# Mutational analysis of a minibinder against a Legionella anti-anti-sigma factor

The target is the anti-anti-sigma factor of Legionella israelensis.

Target sequence: MNNPAYKLTTALTFETVVAVRENLFQHILSHHNNAIYLDLSGVKHCDSAGLALLIDVKKFCQKHDRQLMLTGVSKETQSLAEFCGIHDLLI

Starting binder sequence: MLTKEELIARMVYGPGGEKILKIASGKSAKKQIKKFIKEYEKNPEYRKWFDEIIDDALELLEENQ

The two are predicted to dock like this:
């Protein structure tokens, strides 16, 4: 069975993270693969709440013996993560 | 070395983060940063969640990546 990426298509911001979190956690719980691929190429804006969500998801994956794999992370998001000092957490 | 206070300051109140989002995203990003700060200050459930995330981030950083 293929392990397709879960594509995010909304902004990752204070206004969206609660709904995105619920959907992502349900996706992770319903999949038995060792890796969860999360495609951020459709994400046009990410604030600090969005970064917090990505950390939350990474820890949740780790708790459930999954590896979180991020793709398509924008330069804007990478720069924010570097400013916050958490860029290395999202690799 | 990133401390908990530094991470909170950067993610919640950091002027660098506001500057980065303002340059890249314009006025919409600035508005969202202001909403994030207001919610953090006024919403106990959001603060609790964010505080846990900060602790998790620090723990992950200590795990050597």
């Amino acid at each position: 069975m293929n392990n397709p990426a879960y594509k995010l298509t909304t902004a990752l911001t204070f206004e969206t993270v609660v709904a995105v979190r619920e959907n992502l956690f349900q996706h992770i719980l319903s999949h038995h693969n060792n890796a969860i691929y999360l495609d951020l190429s459709g994400v046009k804006h990410c604030d600090s709440a969005g970064l917090a969500l990505l950390i939350d998801v990474k820890k949740f994956c780790q708790k459930h013996d999954r590896q979180l794999m991020l793709t398509g992370v924008s330069k804007e998001t990478q720069s924010l993560a570097e400013f916050c000092g958490i860029h290395d957490l999202l690799i | 070395m990133l401390t908990k206070e530094e991470l909170i300051a950067r993610m919640v109140y950091g002027p660098g983060g506001e500057k980065i989002l303002k340059i890249a995203s314009g006025k919409s990003a600035k508005k969202q940063i202001k909403k994030f700060i207001k919610e953090y200050e006024k919403n106990p459930e959001y603060r609790k969640w964010f505080d846990e995330i900060i602790d998790d981030a620090l723990e992950l950083l200590e795990e050597n990546q």

All structures and binding effects described here are computed rather than measured.

## 1. L7R+W49Y

The L7R+W49Y mutant is predicted to lose affinity, so the starting design remains the parent, the best design so far. In the parent, binder Leu7 rests against target Ile86, while binder Trp49 lies on target Val17, Ala52 and Leu53 and hydrogen-bonds to target Asp56. The mutant cannot be placed reliably on the target. Either a charge beside Ile86 or a smaller ring at position 49 could be responsible.

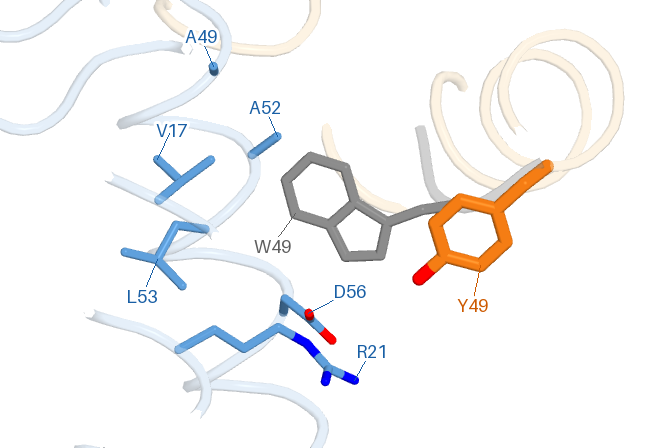
W49Y overlaid on the parent's pose, with the old side chain gray, the new one orange and target residues, including Val17, Leu53 and Asp56, blue. In every panel, a dashed line is a polar contact in that particular model; some don't hold up in repeat predictions, and the text doesn't count them.

## 2. I53V

I53V improves predicted target engagement and is carried forward. Binder residue 53, in helix 4, touches target Ala52, Ile55 and Asp56 as either isoleucine or valine. The smaller branched side chain may let the helix settle closer, but the contacts do not establish this. The only new feature, binder Asp56 approaching the like charge of target Asp56, would ordinarily be unfavorable.

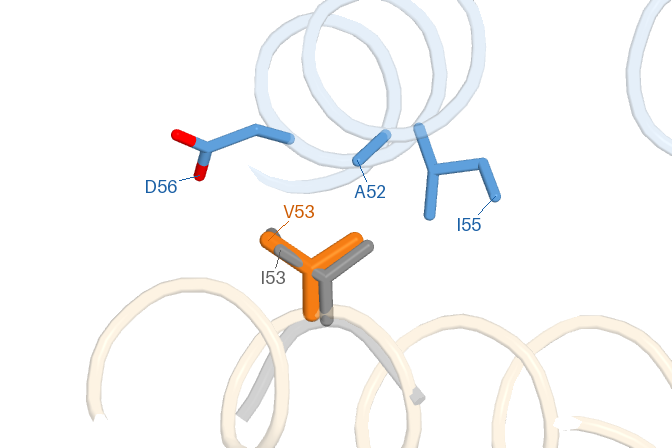
I53V beside target Ala52, Ile55 and Asp56.

## 3. A9D

Set against the parent, the computed affinity of A9D comes out about even, and the mutation is not kept. Neither alanine nor aspartate at this helix 1 position makes steady contact with the target, which probably explains why the charge is tolerated. Elsewhere, binder Phe50 picks up a contact with target Ser48.

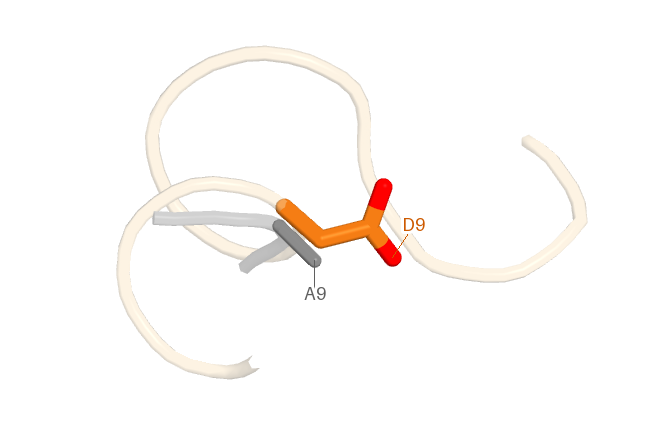
A9D, with no target residue near enough to be drawn.

## 4. R10M+I23V

With the parent as the baseline, R10M+I23V lowers predicted affinity. Binder Arg10 in helix 1 ordinarily meets target Cys84, and binder Ile23 in helix 2 meets the adjacent Phe83. No dependable complex emerges for the mutant. Removing the guanidinium group or shortening residue 23 may loosen the hold on the end of this target helix.

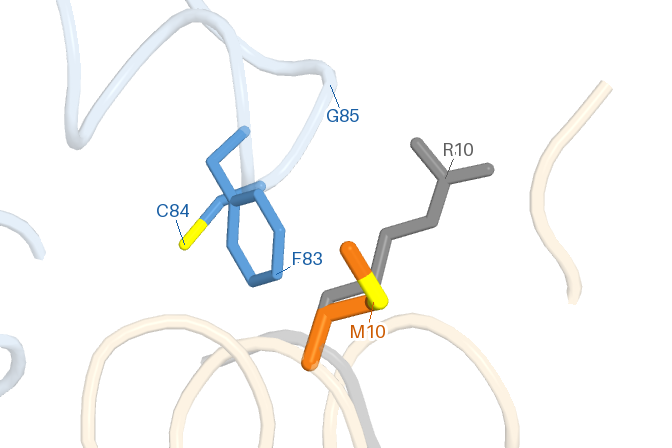
R10M near target Phe83, Cys84 and Gly85.

## 5. D56E

Relative to the parent, D56E makes the modelled interaction neither stronger nor weaker, and aspartate is retained. Either acid at this helix 4 position lies against target Lys59 and close to target Asp56, so the extra methylene appears to leave the balance of attraction and repulsion intact. Binder Phe50 again gains contact with target Ser48 without evident benefit.

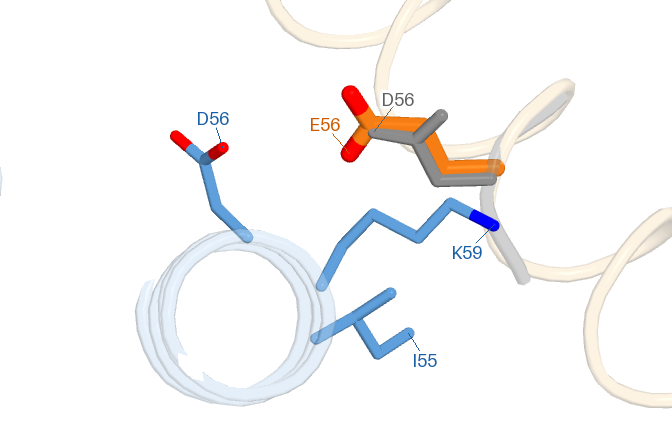
Binder mutation D56E facing target Ile55, Asp56 and Lys59.

## 6. M11R+K35A

Benchmarked against the parent, M11R+K35A ranks far lower for predicted binding. Binder Met11, in helix 1, sits among target Leu51, Ala52, Cys84 and Ile86, and its backbone hydrogen-bonds to target Ser48. Binder Lys35, in helix 3, contacts target Phe14 and forms a salt bridge with Glu15. The mutant's position is uncertain, plausibly because it puts a charge into a nonpolar pocket, removes the salt bridge, or both.

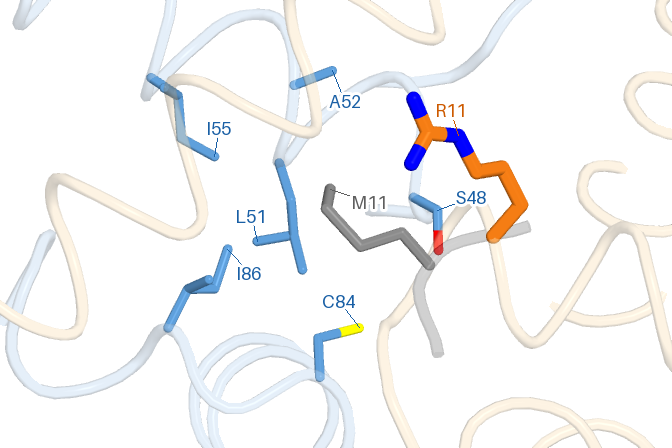
M11R overlaid on the parent's pose among target Leu51, Ala52, Cys84 and Ile86.

## 7. L7V

The L7V mutant is predicted to suffer a large loss of affinity. Leu7 in binder helix 1 reaches target Ile86, whereas the valine mutant has no well-defined bound arrangement. Valine is also hydrophobic, so the position seems to depend on leucine's length, shape or greater helix propensity.

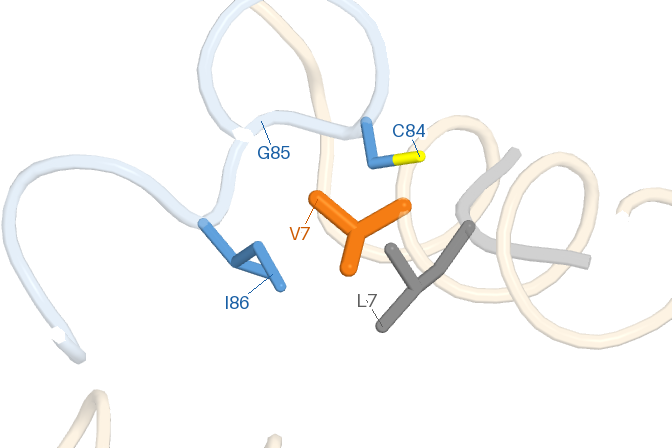
L7V next to target Cys84, Gly85 and Ile86.

## 8. M11L

M11L sharply reduces computed target engagement relative to the parent. Binder Met11 fills the space between target Leu51, Ala52, Cys84 and Ile86, and with leucine the binder no longer docks convincingly. Nonpolar character alone appears insufficient: the pocket may require methionine's flexible, unbranched chain.

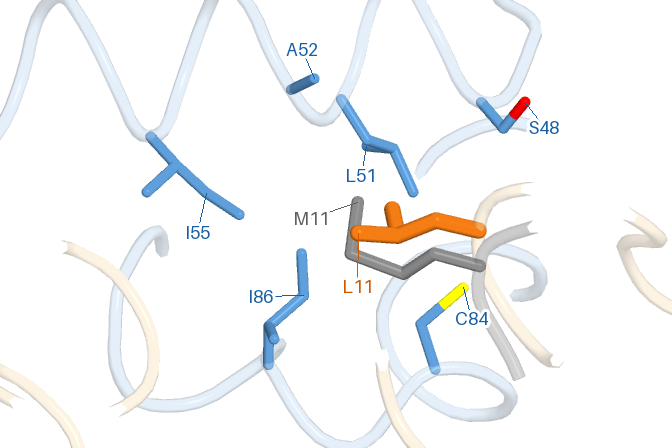
M11L surrounded by target Ser48, Leu51, Ala52, Cys84 and Ile86.

## 9. L61G+E63N

The predicted affinity of L61G+E63N comes out behind that of the parent. Near the end of helix 4, binder Leu61 leans on target Leu89, which glycine only grazes. Binder Glu63 hydrogen-bonds to target Gln62, whereas asparagine finds no lasting partner. Binder Leu60 also loses contact with target Leu89, consistent with fraying of the helix end, although the two mutations' contributions cannot be separated.

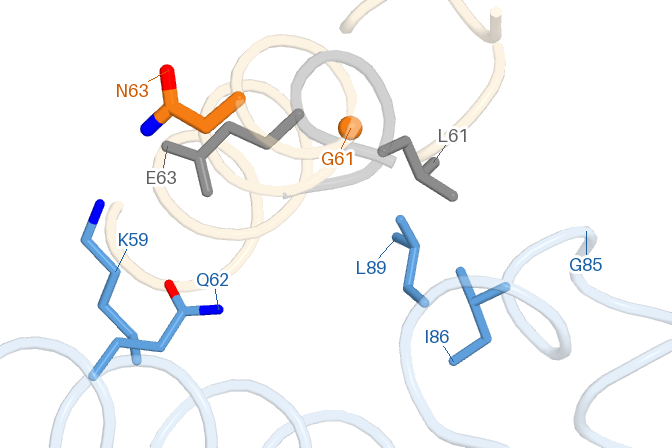
L61G+E63N with target Lys59, Gln62, Ile86 and Leu89.

## 10. R10L+M11S

Taking the parent as the baseline, R10L+M11S greatly lowers modelled affinity. Binder Arg10 and Met11 both touch target Cys84 in the parent, but the mutant's contacts cannot be assigned with confidence. Serine is probably too small and polar to fill the methionine pocket, and replacing arginine may add to the loss.

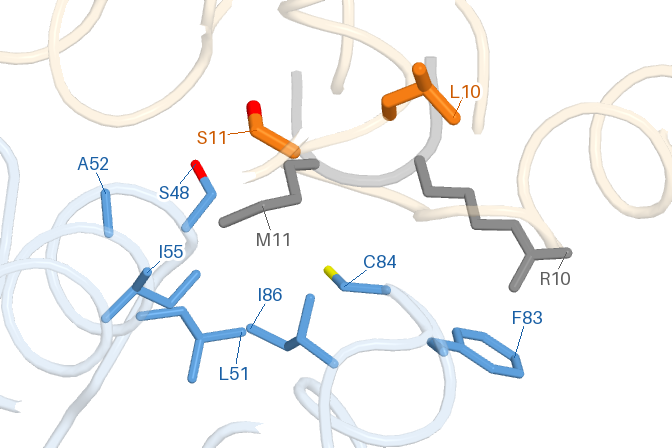
R10L+M11S opposite target Ser48, Leu51, Phe83, Cys84 and Ile86.

## 11. I23L+Y46D

Relative to the parent, I23L+Y46D makes the predicted interaction much weaker. Binder Ile23 contacts target Phe83, while binder Tyr46, in helix 4, lies against target Phe14 and hydrogen-bonds to its backbone. The mutant yields no trustworthy pose. Aspartate is a poor substitute for a ring beside phenylalanine, though altered branching at position 23 may also matter.

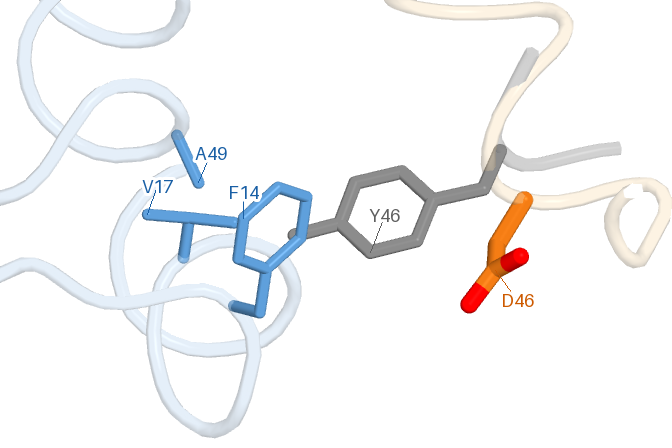
Y46D near target Phe14, Val17 and Ala49.

## 12. R10D+M11R

Compared with the parent, R10D+M11R ranks far lower for computed binding. The fit of binder Arg10 against target Cys84, and of binder Met11 in the neighboring pocket, gives way to an unresolved interface. Burial of arginine at position 11 and charge reversal at position 10 are both plausible causes.

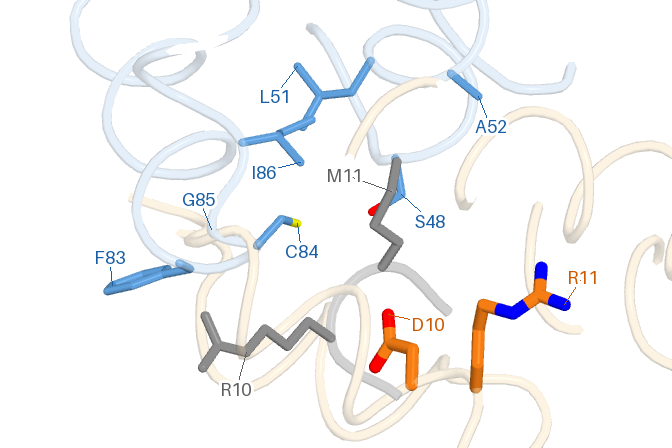
R10D+M11R overlaid on the parent's pose by target Leu51, Phe83, Cys84 and Ile86.

## 13. P15Q

The P15Q mutant shows a large predicted gain in affinity and becomes the parent. Binder Pro15, in helix 1, only brushes target Phe83. Glutamine instead lies against target Ser48 and hydrogen-bonds to both its backbone and its side chain. The amide supplies polar groups that the proline ring lacks, which likely underlies the gain. Binder Ile23 and Phe50 also acquire contacts with target Glu76 and Ser48, respectively.

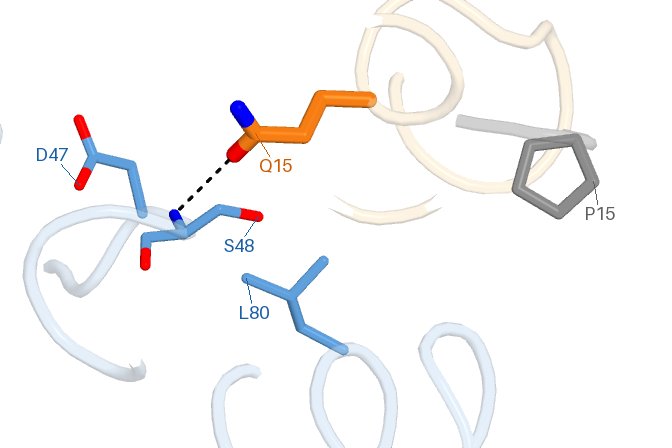
P15Q with target Asp47, Ser48 and Leu80, the previous binder overlaid on the new pose.

## 14. A24M+I54V

A24M+I54V improves modelled target engagement, and both mutations are carried forward. In helix 2, binder Ala24 skims target Glu76, and methionine extends this marginal contact to Cys46. Binder residue 54 has no steady target contact before or after. Binder Leu2 and Gln15 lose their packing against target Gly85 and Ser48, respectively, so the contacts offer no clear explanation for the improvement.

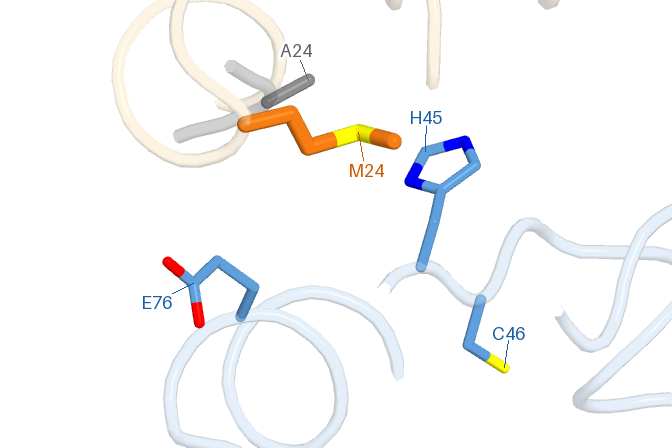
A24M alongside target His45, Cys46 and Glu76.

## 15. R10V

Set against the parent, the expected affinity of R10V comes out far behind. In this parent, binder Arg10 lies along target Phe83 and Cys84 and hydrogen-bonds to the Phe83 backbone. Valine leaves the binding mode undetermined. This single mutation shows that the prediction depends on position 10 itself, probably through arginine's combination of reach and hydrogen-bond donors, which methionine, leucine and aspartate also lack.

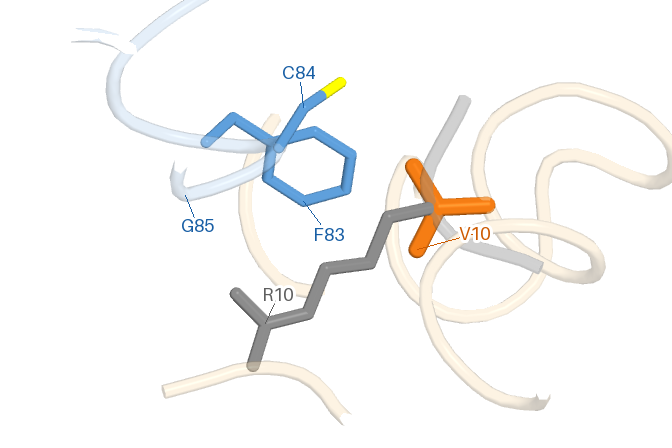
R10V beside target Phe83, Cys84 and Gly85.

## 16. Y46F+N64L

With the parent as the baseline, Y46F+N64L raises predicted affinity, and both mutations are kept. Binder Tyr46 contacts target Phe14 without a hydrogen bond in this parent, and phenylalanine preserves that contact while adding target Ala49. Near the C terminus, binder Leu64 settles against target Asp88 and Leu89, which asparagine hardly reaches. Binder Phe36 also gains contact with target Asp47, and binder Leu60 with target Lys59. Broader nonpolar packing may account for the pair's advantage.

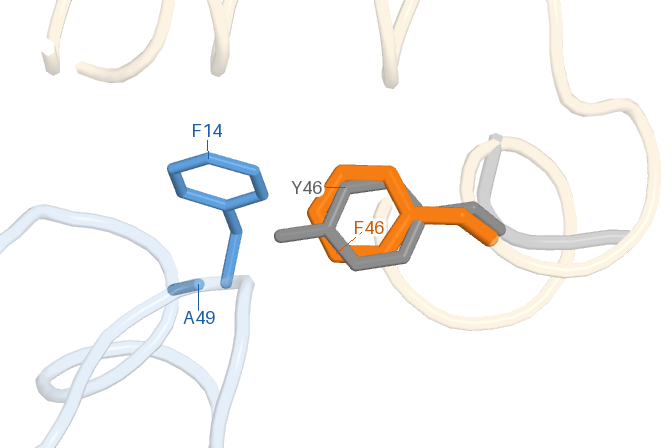
Y46F next to target Phe14 and Ala49.

## 17. L64A

Relative to the parent, L64A leaves the computed interaction about as strong, and leucine stays. Alanine gives up the contacts with target Asp88 and Leu89, and binder Leu60 loses its contact with target Lys59. These interactions therefore seem dispensable, suggesting that Y46F supplies most of the preceding gain.

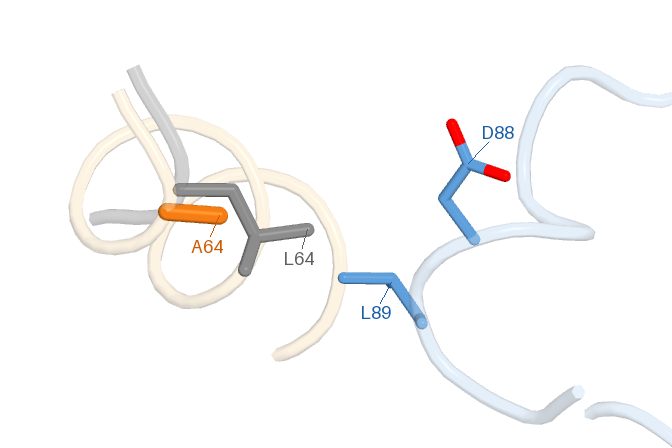
L64A with target Asp88 and Leu89.

## 18. W49E+L61W

Benchmarked against the parent, W49E+L61W ranks much lower for predicted binding. Binder Trp49 covers target Val17, Ala52 and Leu53 and donates a hydrogen bond to target Asp56, while binder Leu61 meets target Leu89. No credible placement is found for the mutant. Glutamate would remove the aromatic cover and face a like charge, and tryptophan may be too bulky at position 61.

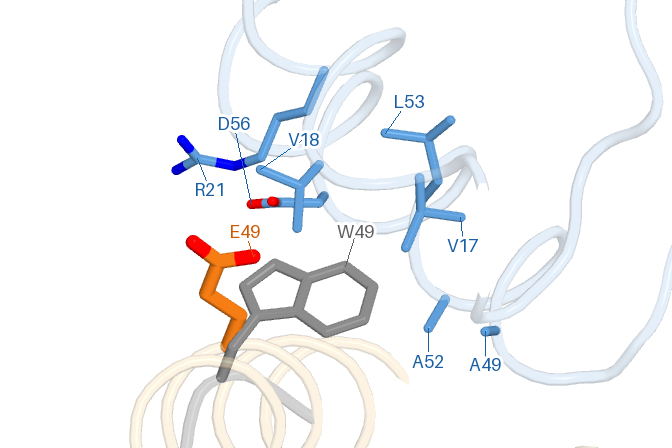
W49E overlaid on the parent's pose near target Val17, Arg21, Leu53 and Asp56.

## 19. W49H

The W49H mutant is predicted to lose affinity and is not kept. Histidine makes only glancing contact with target Asp56, losing tryptophan's hydrogen bond and its packing on target Val17, Ala52 and Leu53. Binder Phe36, Phe46 and Val53 also lose contact with target Asp47, Ala49 and Asp56, respectively. The smaller, more polar ring apparently cannot span this patch as the indole does.

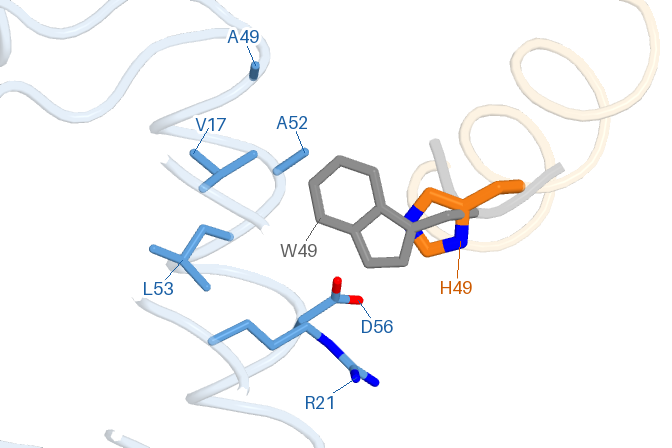
W49H facing target Val17, Ala52, Leu53 and Asp56.

## Final design and target preferences

The best design is mutant 16, which carries P15Q+A24M+Y46F+I53V+I54V+N64L. Its predicted binding is far better than that of the starting design, and its interface is modelled with confidence.

Final binder sequence: MLTKEELIARMVYGQGGEKILKIMSGKSAKKQIKKFIKEYEKNPEFRKWFDEVVDDALELLEELQ

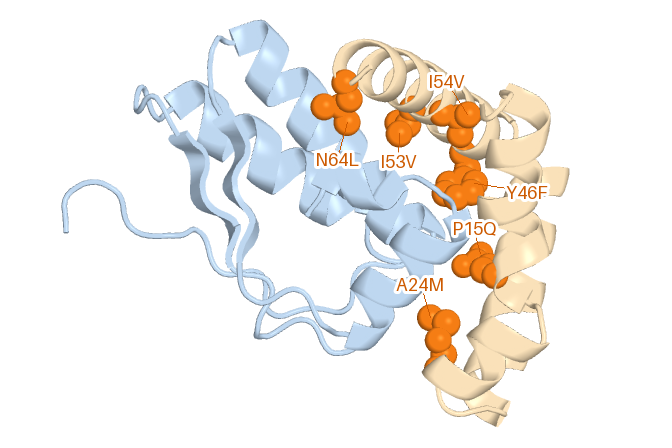
The final complex, with the target pale blue, the binder pale orange and side chains that differ from the start shown as orange spheres.

The predictions favor a closely fitted hydrophobic interface supported by hydrogen bonds. In binder helix 1, they favor leucine at position 7 against target Ile86, arginine at 10 beside target Phe83 and Cys84, and methionine at 11 between target Ala52 and Cys84. Glutamine at 15, hydrogen-bonded to target Ser48, gives the largest predicted gain.

In binder helix 4, they favor tryptophan at 49 to span target Val17, Ala52, Leu53 and Asp56, valine over isoleucine at 53, and probably phenylalanine at 46 against target Phe14 and Ala49. Binder Leu61 and Glu63 are supported only as a pair, as are Met24 and Val54, while positions 9, 56 and 64 tolerate the substitutions tested alone.

The predictions disfavor smaller rings at binder position 49, loss of arginine at 10 and, on the evidence of double mutants, charges at 7, 11, 46 or 49. Even conservative changes such as L7V and M11L carry large predicted costs, suggesting that this target selects for side-chain shape as well as hydrophobicity.